The target was the phage gp6-like head-tail connector protein from Paremcibacter congregatus.

Target sequence: MHLELVTAPVGLPAQVDELRDHLKISHMDEDGVLTTYLQAATAACECYLGRKLLAQQWRLTLNDWGDGIVTLPLSPVLSVDEVRVWRAGAFETLDPAMLLLDHASYEARLMSREGSVFPDPDRQMAGIEISFSAGFGANPNALPPDLRQGILLWVGALYDPESPAMAQGAALAERLWQPYRRMVL

Starting binder: MSKKFSAADEKKVREAFRKEGFSENAVEGLVKMSLDKLELIIDYLSMSPYFSAEFFRQVKALIEEAKR

Here is the predicted structure of the unmutated complex.
Amino acid sequence: MHLELVTAPVGLPAQVDELRDHLKISHMDEDGVLTTYLQAATAACECYLGRKLLAQQWRLTLNDWGDGIVTLPLSPVLSVDEVRVWRAGAFETLDPAMLLLDHASYEARLMSREGSVFPDPDRQMAGIEISFSAGFGANPNALPPDLRQGILLWVGALYDPESPAMAQGAALAERLWQPYRRMVL
Amino acid sequence: MSKKFSAADEKKVREAFRKEGFSENAVEGLVKMSLDKLELIIDYLSMSPYFSAEFFRQVKALIEEAKR
């Protein structure tokens, strides 16, 4: 099993001007480093959740179908964009109509519709490629607002840890993020 | 007082940031941080899809050495 990012997300869950307002900064002299703080906070949120925030495209490479049910290793899954199987010396794209995607809240599962069977790959290694999109949506407004608010709070704790108002930001961020955390069974 | 990079190591860190495409504003802000704050930011950025593994290996090594 191999997982590869194909298309990175566009933009950030929170904007630099929102961060400046949160930090009560009235100038743009620090916007470069504030952008870096937002990137770090975005990664911290994704790490805490075990989930991806803004829509991004990934490719899952498999050697075989196993029991015929493929668990996609990222969440939330927005769509399965393409499934390819190595047949007769080339990748063959499967008919989308044979695909069934179960959008279970914790793990998305891909399988064939009743009456269909996934073709076996003609090679032993990396003969199956599943392209899928993960995240809450492409637009920051698709995110639950508490995720963005937590990102801003997390940055506040980093930026001004001596402020009593800001110092609690990391703990508050995790509290806001917690309801969206991927459950591990 | 928080530990800081040596002049030679600071030069290497600045070059690494610039090569990855950080703006001069970002480089100045990041290099002036305490090493503990910078390490935290770098650890999270390494989970980001936008930066190279070589960048993180180089910067993390410089931070670790400077903190000893």
């Amino acid at each position: 099993m191999h997982l590869e990012l194909v298309t990175a997300p566009v933009g950030l869950p929170a904007q630099v001007d929102e961060l400046r307002d949160h930090l009560k900064i009235s100038h743009m002299d620090e916007d470069g480093v504030l952008t870096t703080y937002l990137q770090a906070a975005t990664a911290a949120c994704e790490c805490y959740l075990g989930r991806k925030l803004l829509a991004q495209q990934w490719r899952l490479t498999l050697n075989d179908w196993g029991d015929g049910i493929v668990t996609l290793p990222l969440s939330p899954v927005l769509s399965v964009d393409e499934v390819r199987v190595w047949r007769a010396g080339a990748f063959e794209t499967l008919d989308p109509a044979m695909l069934l995607l179960d959008h279970a809240s914790y793990e998305a599962r891909l399988m064939s519709r009743e009456g269909s069977v996934f073709p076996d790959p003609d090679r032993q290694m990396a003969g199956i490629e599943i392209s899928f999109s993960a995240g809450f949506g492409a637009n920051p407004n698709a995110l639950p607002p508490d995720l963005r608010q937590g990102i801003l709070l997390w940055v506040g704790a980093l930026y001004d840890p001596e402020s009593p108002a800001m110092a609690q930001g990391a703990a508050l961020a995790e509290r806001l993020w917690q309801p969206y955390r991927r459950m591990v069974l | 007082m928080s530990k800081k990079f040596s002049a030679a190591d600071e030069k290497k860190v600045r070059e690494a940031f610039r090569k990855e495409g950080f703006s001069e504003n970002a480089v100045e802000g990041l290099v002036k941080m305490s090493l503990d704050k910078l390490e935290l930011i770098i650890d999270y950025l390494s989970m980001s899809p936008y930066f190279s593994a070589e960048f993180f290996r180089q910067v993390k090594a410089l931070i670790e050495e400077a903190k000893r």

All structures and binding effects described here were computed, and would need to be confirmed by experiment.

Round 1 introduced L30F and M33I into the binder, after which predicted affinity was far lower. L30, in helix 2, had packed against target V33 and T36, and M33, in the following loop, against target Y37. The variant could not be placed reliably on the target. A bulky ring or a branch near the backbone may have fitted poorly, and the starting binder remained the working design.

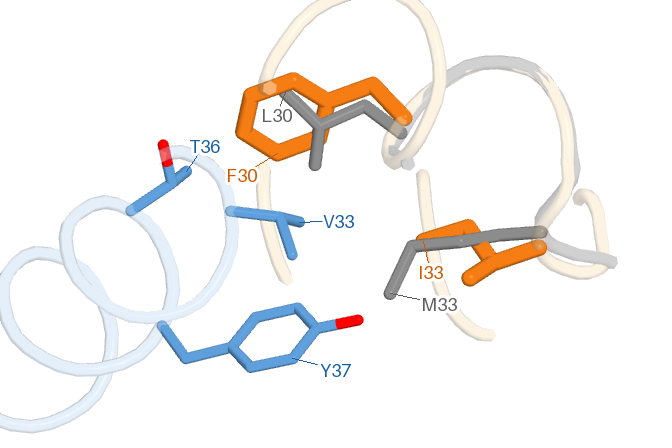
L30F and M33I laid onto the earlier pose near target V33, T36 and Y37, with old side chains gray, new ones orange and target residues blue. Each close-up shows one of several predicted models, with close polar atoms joined by dashes; the discussion ignores those that don't recur across predictions.

The S23T and N25F variant of round 2 was expected to bind less tightly than the working design. Loop residue S23 had only grazed target G32, but N25, in helix 2, had hydrogen-bonded to the backbone of target D29, G32 and V33. Neither replacement held a steady contact. A phenylalanine side chain cannot form those bonds, which plausibly outweighed new contacts elsewhere, and the pair was dropped.

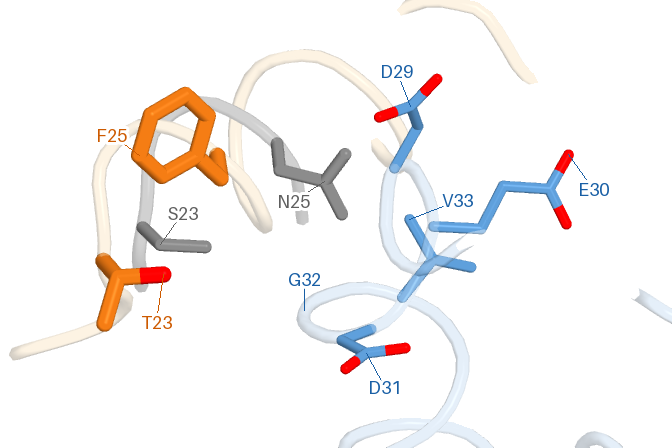
N25F and S23T beside target D29, E30, G32 and V33.

For A26I with K37F, in round 3, the takeaway was a steep deterioration in predicted binding. Binder A26 had rested on target G32, while K37, in helix 3, had packed on target L158 and hydrogen-bonded to its backbone. No dependable pose emerged, so crowding at position 26 and the loss of lysine's polar tip remained only possible explanations.

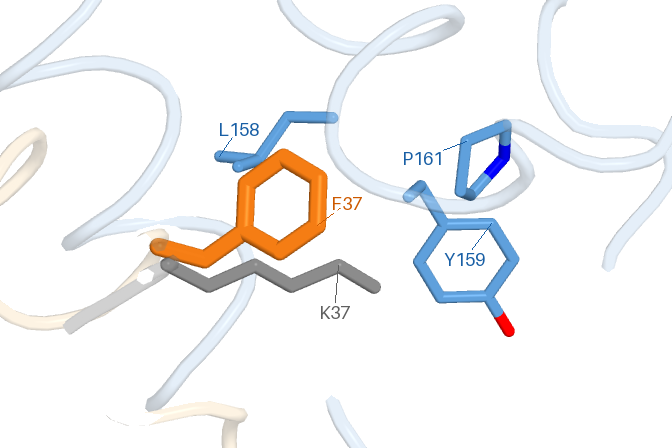
K37F laid onto the earlier pose near target L158, Y159 and P161.

With G29A and L40E, in round 4, binding was likely to be much poorer. Binder G29, in helix 2, had just brushed target V33, and L40, in helix 3, had no steady target contact. The variant's position on the target was uncertain, and the old contacts did not explain why.

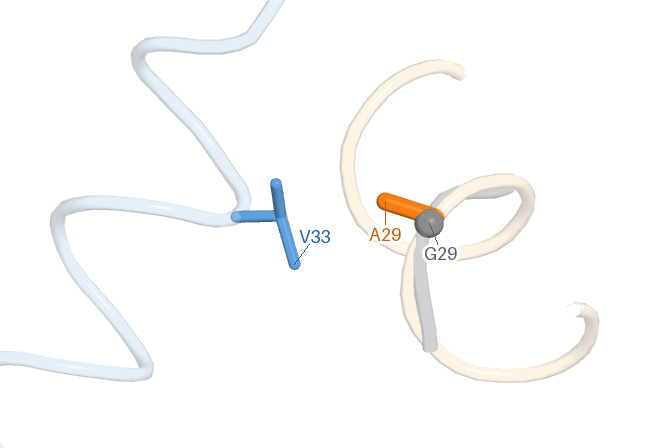
G29A laid onto the earlier pose beside target V33.

Under A26T and I41V, in round 5, predicted affinity went up. T26 kept alanine's contact with target G32 and also reached target V33. In helix 3, V41 packed on target Y37 and L158 just as isoleucine had. Binder Y50 gave up a backbone hydrogen bond to target P9 and settled against target Q39. Threonine's extra reach may have helped, though the mutations were not tested separately. Both entered the working design.

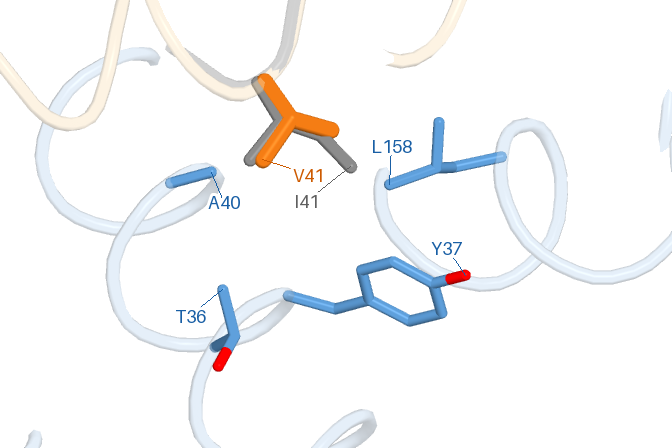
I41V among target T36, Y37, A40 and L158.

Round 6 set L35V and F51Y against the working design, and the variant was predicted to bind tighter. Binder position 35, in helix 3, made no steady target contact before or after. Loop residue F51 had packed on target Q39, and tyrosine kept that packing while adding a hydrogen bond. A hydroxyl suits the glutamine amide, making this the likelier source of the gain. Both mutations were carried forward.

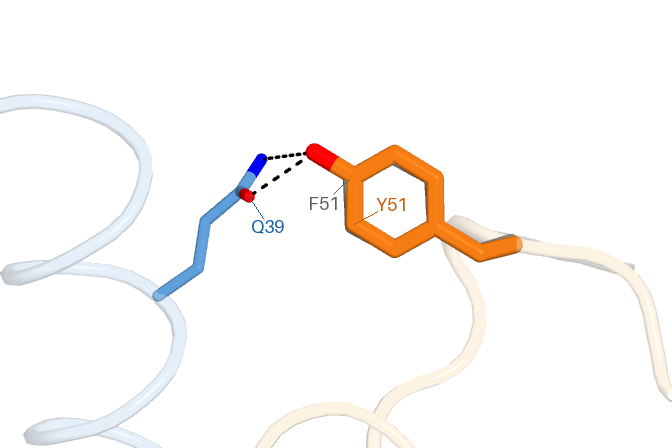
F51Y beside target Q39.

After L30N and Y50F, in round 7, computed affinity was much lower. Binder N30 packed on and hydrogen-bonded to target T36 but lacked leucine's contact with target V33. F50 packed on target L5, A8 and P9, where the loop's tyrosine had made only light contacts. Binder N25, Y44 and L45 also lost contacts, with target D29, A43 and T36 respectively. The new interactions apparently did not repay these losses, and neither mutation was kept.

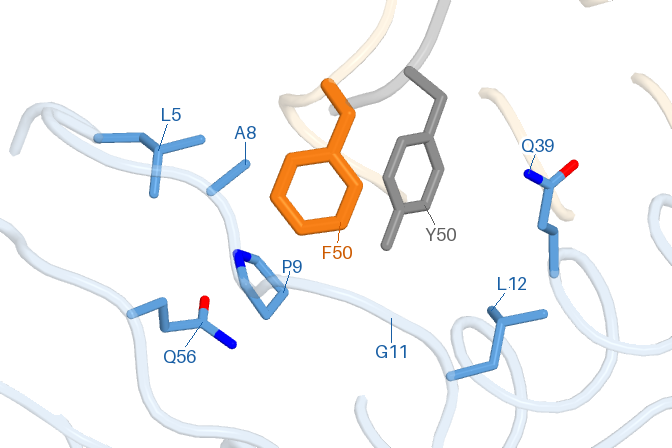
Y50F near target L5, A8, P9 and Q39.

The F22Y and V27A variant of round 8 was expected to bind far less tightly than the working design. Binder loop position 22 skimmed target T36 with either ring, and position 27, in helix 2, had no steady target contact in either form. Binder L45 lost its packing on target T36, but that alone hardly explained so large a fall. The pair was set aside.

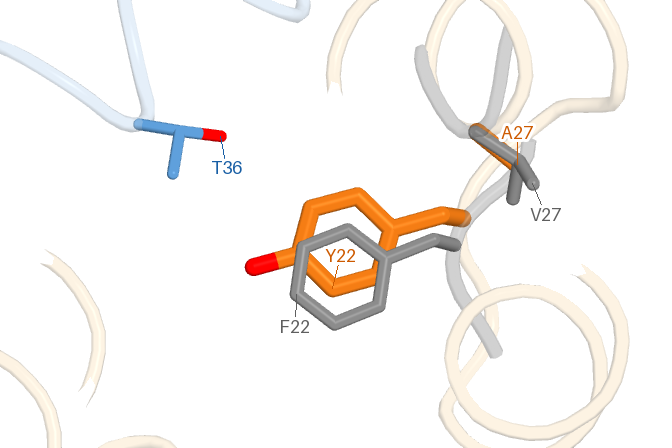
F22Y and V27A, with target T36.

The takeaway for V41I with Y51L, in round 9, was that modelled binding deteriorated sharply. The restored isoleucine touched the same target residues as valine, Y37 and L158. L51, however, lost both the packing and the hydrogen bond to target Q39, and binder L45 came away from target T36. Leucine has neither the ring nor the hydroxyl of tyrosine, so position 51 was the stronger suspect. The working design kept V41 and Y51.

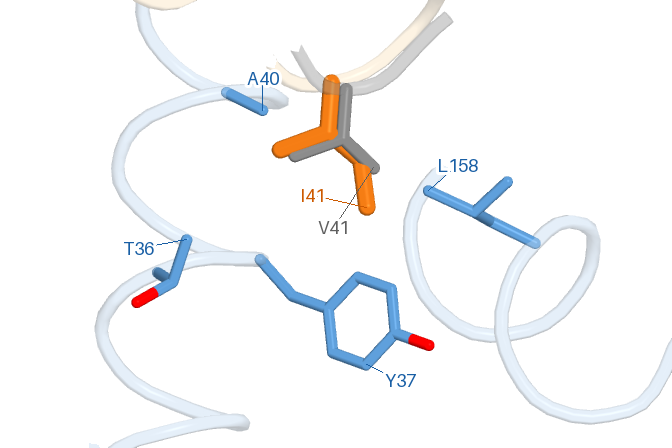
V41I among target T36, Y37, A40 and L158.

If S23P and S34P were made, as in round 10, binding was likely to be comparable. Neither binder loop position held a steady target contact as serine or as proline. The loops seemed to tolerate a more restricted backbone without benefiting from it, and the serines stayed.

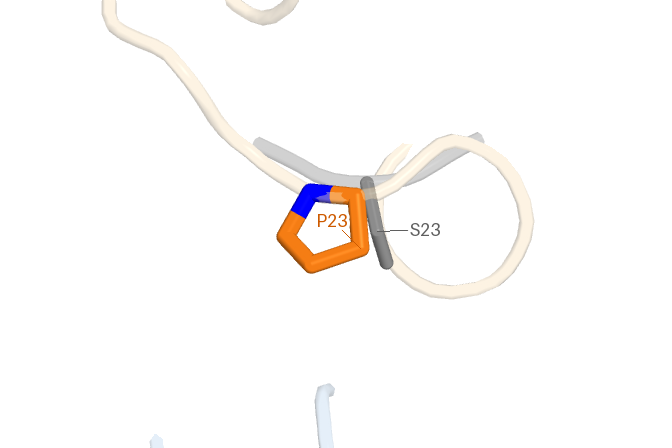
S23P, with no target residue close enough to be drawn.

Under G29A and K37A, in round 11, modelled affinity went down. Binder A29 packed on target V33 more fully than glycine had, but A37 barely reached target L158 and could not hydrogen-bond to it. Binder N25 also lost its bond to target D29. New packing by binder M33 and L40 evidently did not compensate, and the pair was dropped. Since G29A allowed a pose here, L40E became the likelier problem in round 4, perhaps by placing a charge near nonpolar target surface.

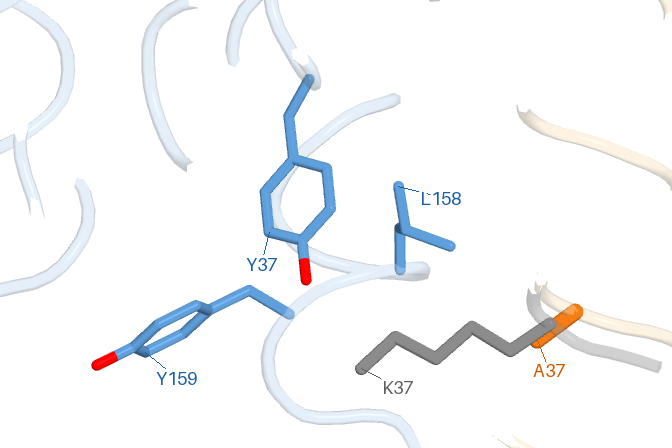
K37A near target Y37, L158 and Y159.

In round 12, L30Y with Y44R was predicted to bind far more weakly than the working design. Binder Y44, in helix 3, had lain across target A40, A43, A44 and W154, a nonpolar patch better suited to a ring than to charged arginine. Tyrosine was also much bulkier than L30 against target V33 and T36. Either mismatch could have mattered, but the variant gave no trustworthy pose to examine.

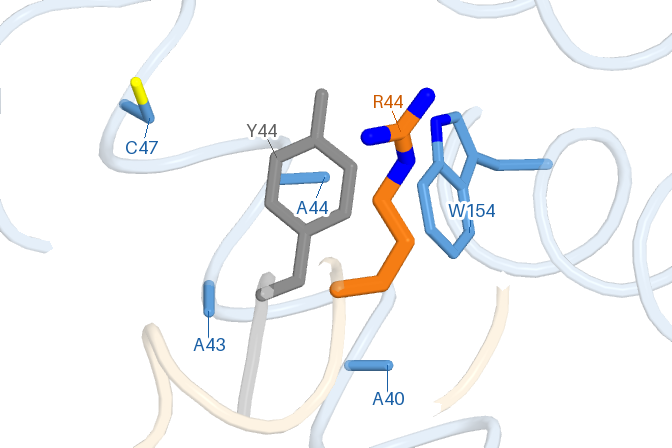
Y44R near target A40, A43, A44, C47 and W154.

After L30K and Y50E, in round 13, predicted affinity was far lower. The binder took a different pose, in which K30 left target V33 and T36 to pack on and hydrogen-bond to target Q149. E50 lay against target K24, instead of near target P9, G11 and Q39. The added charges probably disfavored the original site, and the working design was unchanged.

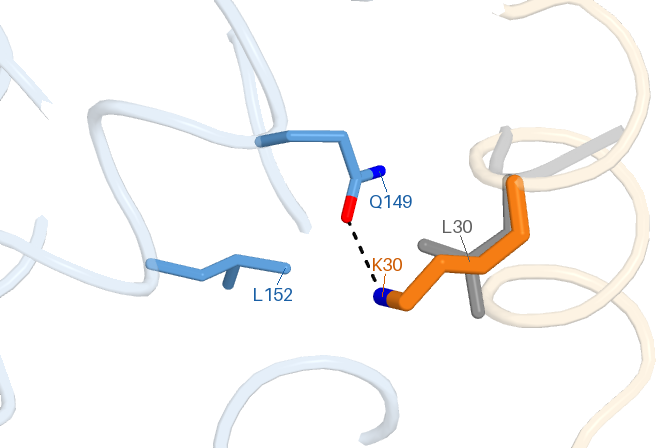
L30K near target Q149 and L152, with the old binder laid onto the new pose.

The T26D and L45H variant of round 14 was expected to bind much less tightly than the working design. Binder T26 had covered target G32 and V33, and L45, in helix 3, had packed on target T36, Q39 and A40. No reliable arrangement was found for the variant. Aspartate may have been unwelcome near acidic target D29 and E30, and polar histidine may have been a poor substitute for leucine.

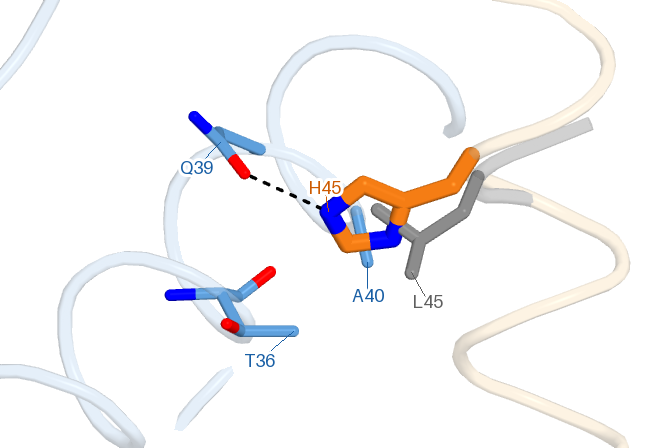
L45H near target T36, Q39 and A40.

For V27A with M33L, in round 15, the takeaway was that predicted binding improved. Binder position 27 still made no steady target contact, and L33 packed on target Y37 as methionine had. Binder L40 gained packing on target W154, while K37 lost its hydrogen bond to target L158. The less flexible leucine or the smaller alanine may have let the helices seat better. Both joined the working design, and V27A's place in it shifted suspicion for round 8 toward F22Y.

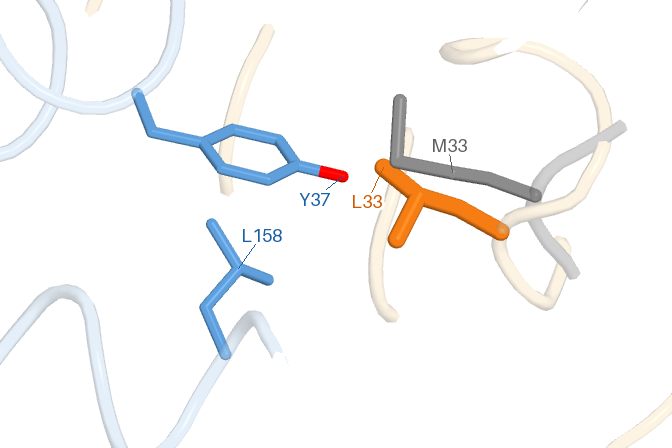
M33L near target Y37 and L158.

With F22Y and M47L, in round 16, binding was likely to be far poorer. Binder Y22 packed on target T36, which phenylalanine had only skimmed, and L47, in helix 3, kept methionine's contact with target C47. These contacts offered no explanation for the decline, and both mutations were discarded.

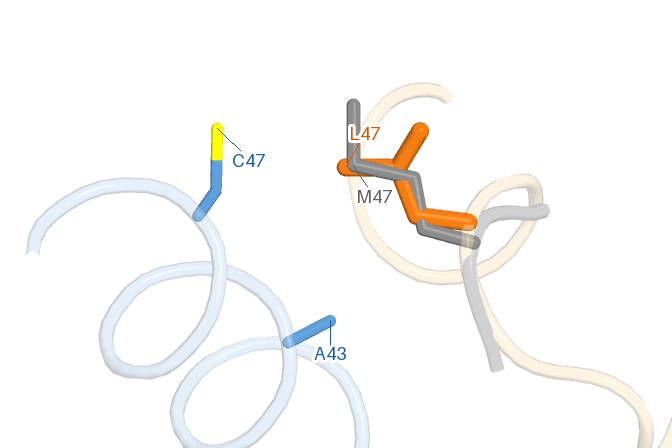
M47L beside target A43 and C47.

Under F22Y and K60R, in round 17, computed affinity went down steeply. Binder Y22 again packed on target T36, while position 60, in helix 4, made no steady target contact with either side chain. F22Y had now accompanied a large decline with three different partners. Although it was never tested alone, this suggested that the added hydroxyl was poorly accommodated, possibly within the binder's own fold.

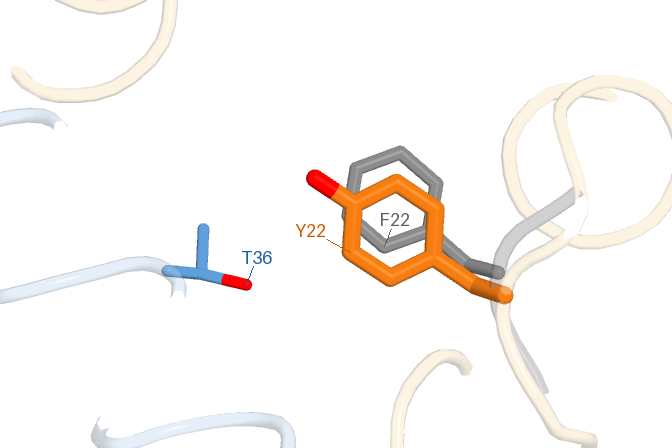
F22Y beside target T36.

The best design overall came from round 15 and carried A26T, V27A, M33L, L35V, I41V and F51Y. Its interface was modelled with confidence, and its predicted binding was far better than that of the starting binder.

Final binder: MSKKFSAADEKKVREAFRKEGFSENTAEGLVKLSVDKLELVIDYLSMSPYYSAEFFRQVKALIEEAKR

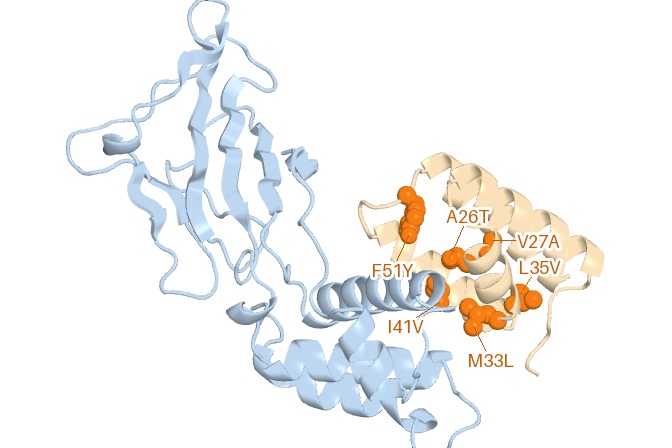
The final complex, with the target pale blue, the binder pale orange and the side chains that differ from the start shown as orange spheres.

The predictions favored mostly nonpolar packing along the target helix from G32 to C47 and on neighboring W154 and L158. On the binder, that meant a small, uncharged T26 over target G32 and V33, and aliphatic L30, L33 and V41 around target Y37. Binder L40 and the ring of Y44 covered target W154, L45 lay on target T36, Q39 and A40, and M47 met target C47. The long side chain of binder K37 reached target L158, although its hydrogen bond appeared dispensable, and P49 rested on target L5 and A8.

The favored polar contacts came from binder N25, bonded to the backbone of target D29, and Y51, bonded to target Q39, with Y50 packed alongside. Because mutations always came in pairs, the cautions for single positions were inferences. The predictions weighed against charges at binder positions 26, 30, 40, 44 and 50, aromatic or polar replacements for L30, histidine at 45 and tyrosine at 22. They also disfavored shortening K37 or giving up the hydrogen-bonding groups of N25 and Y51.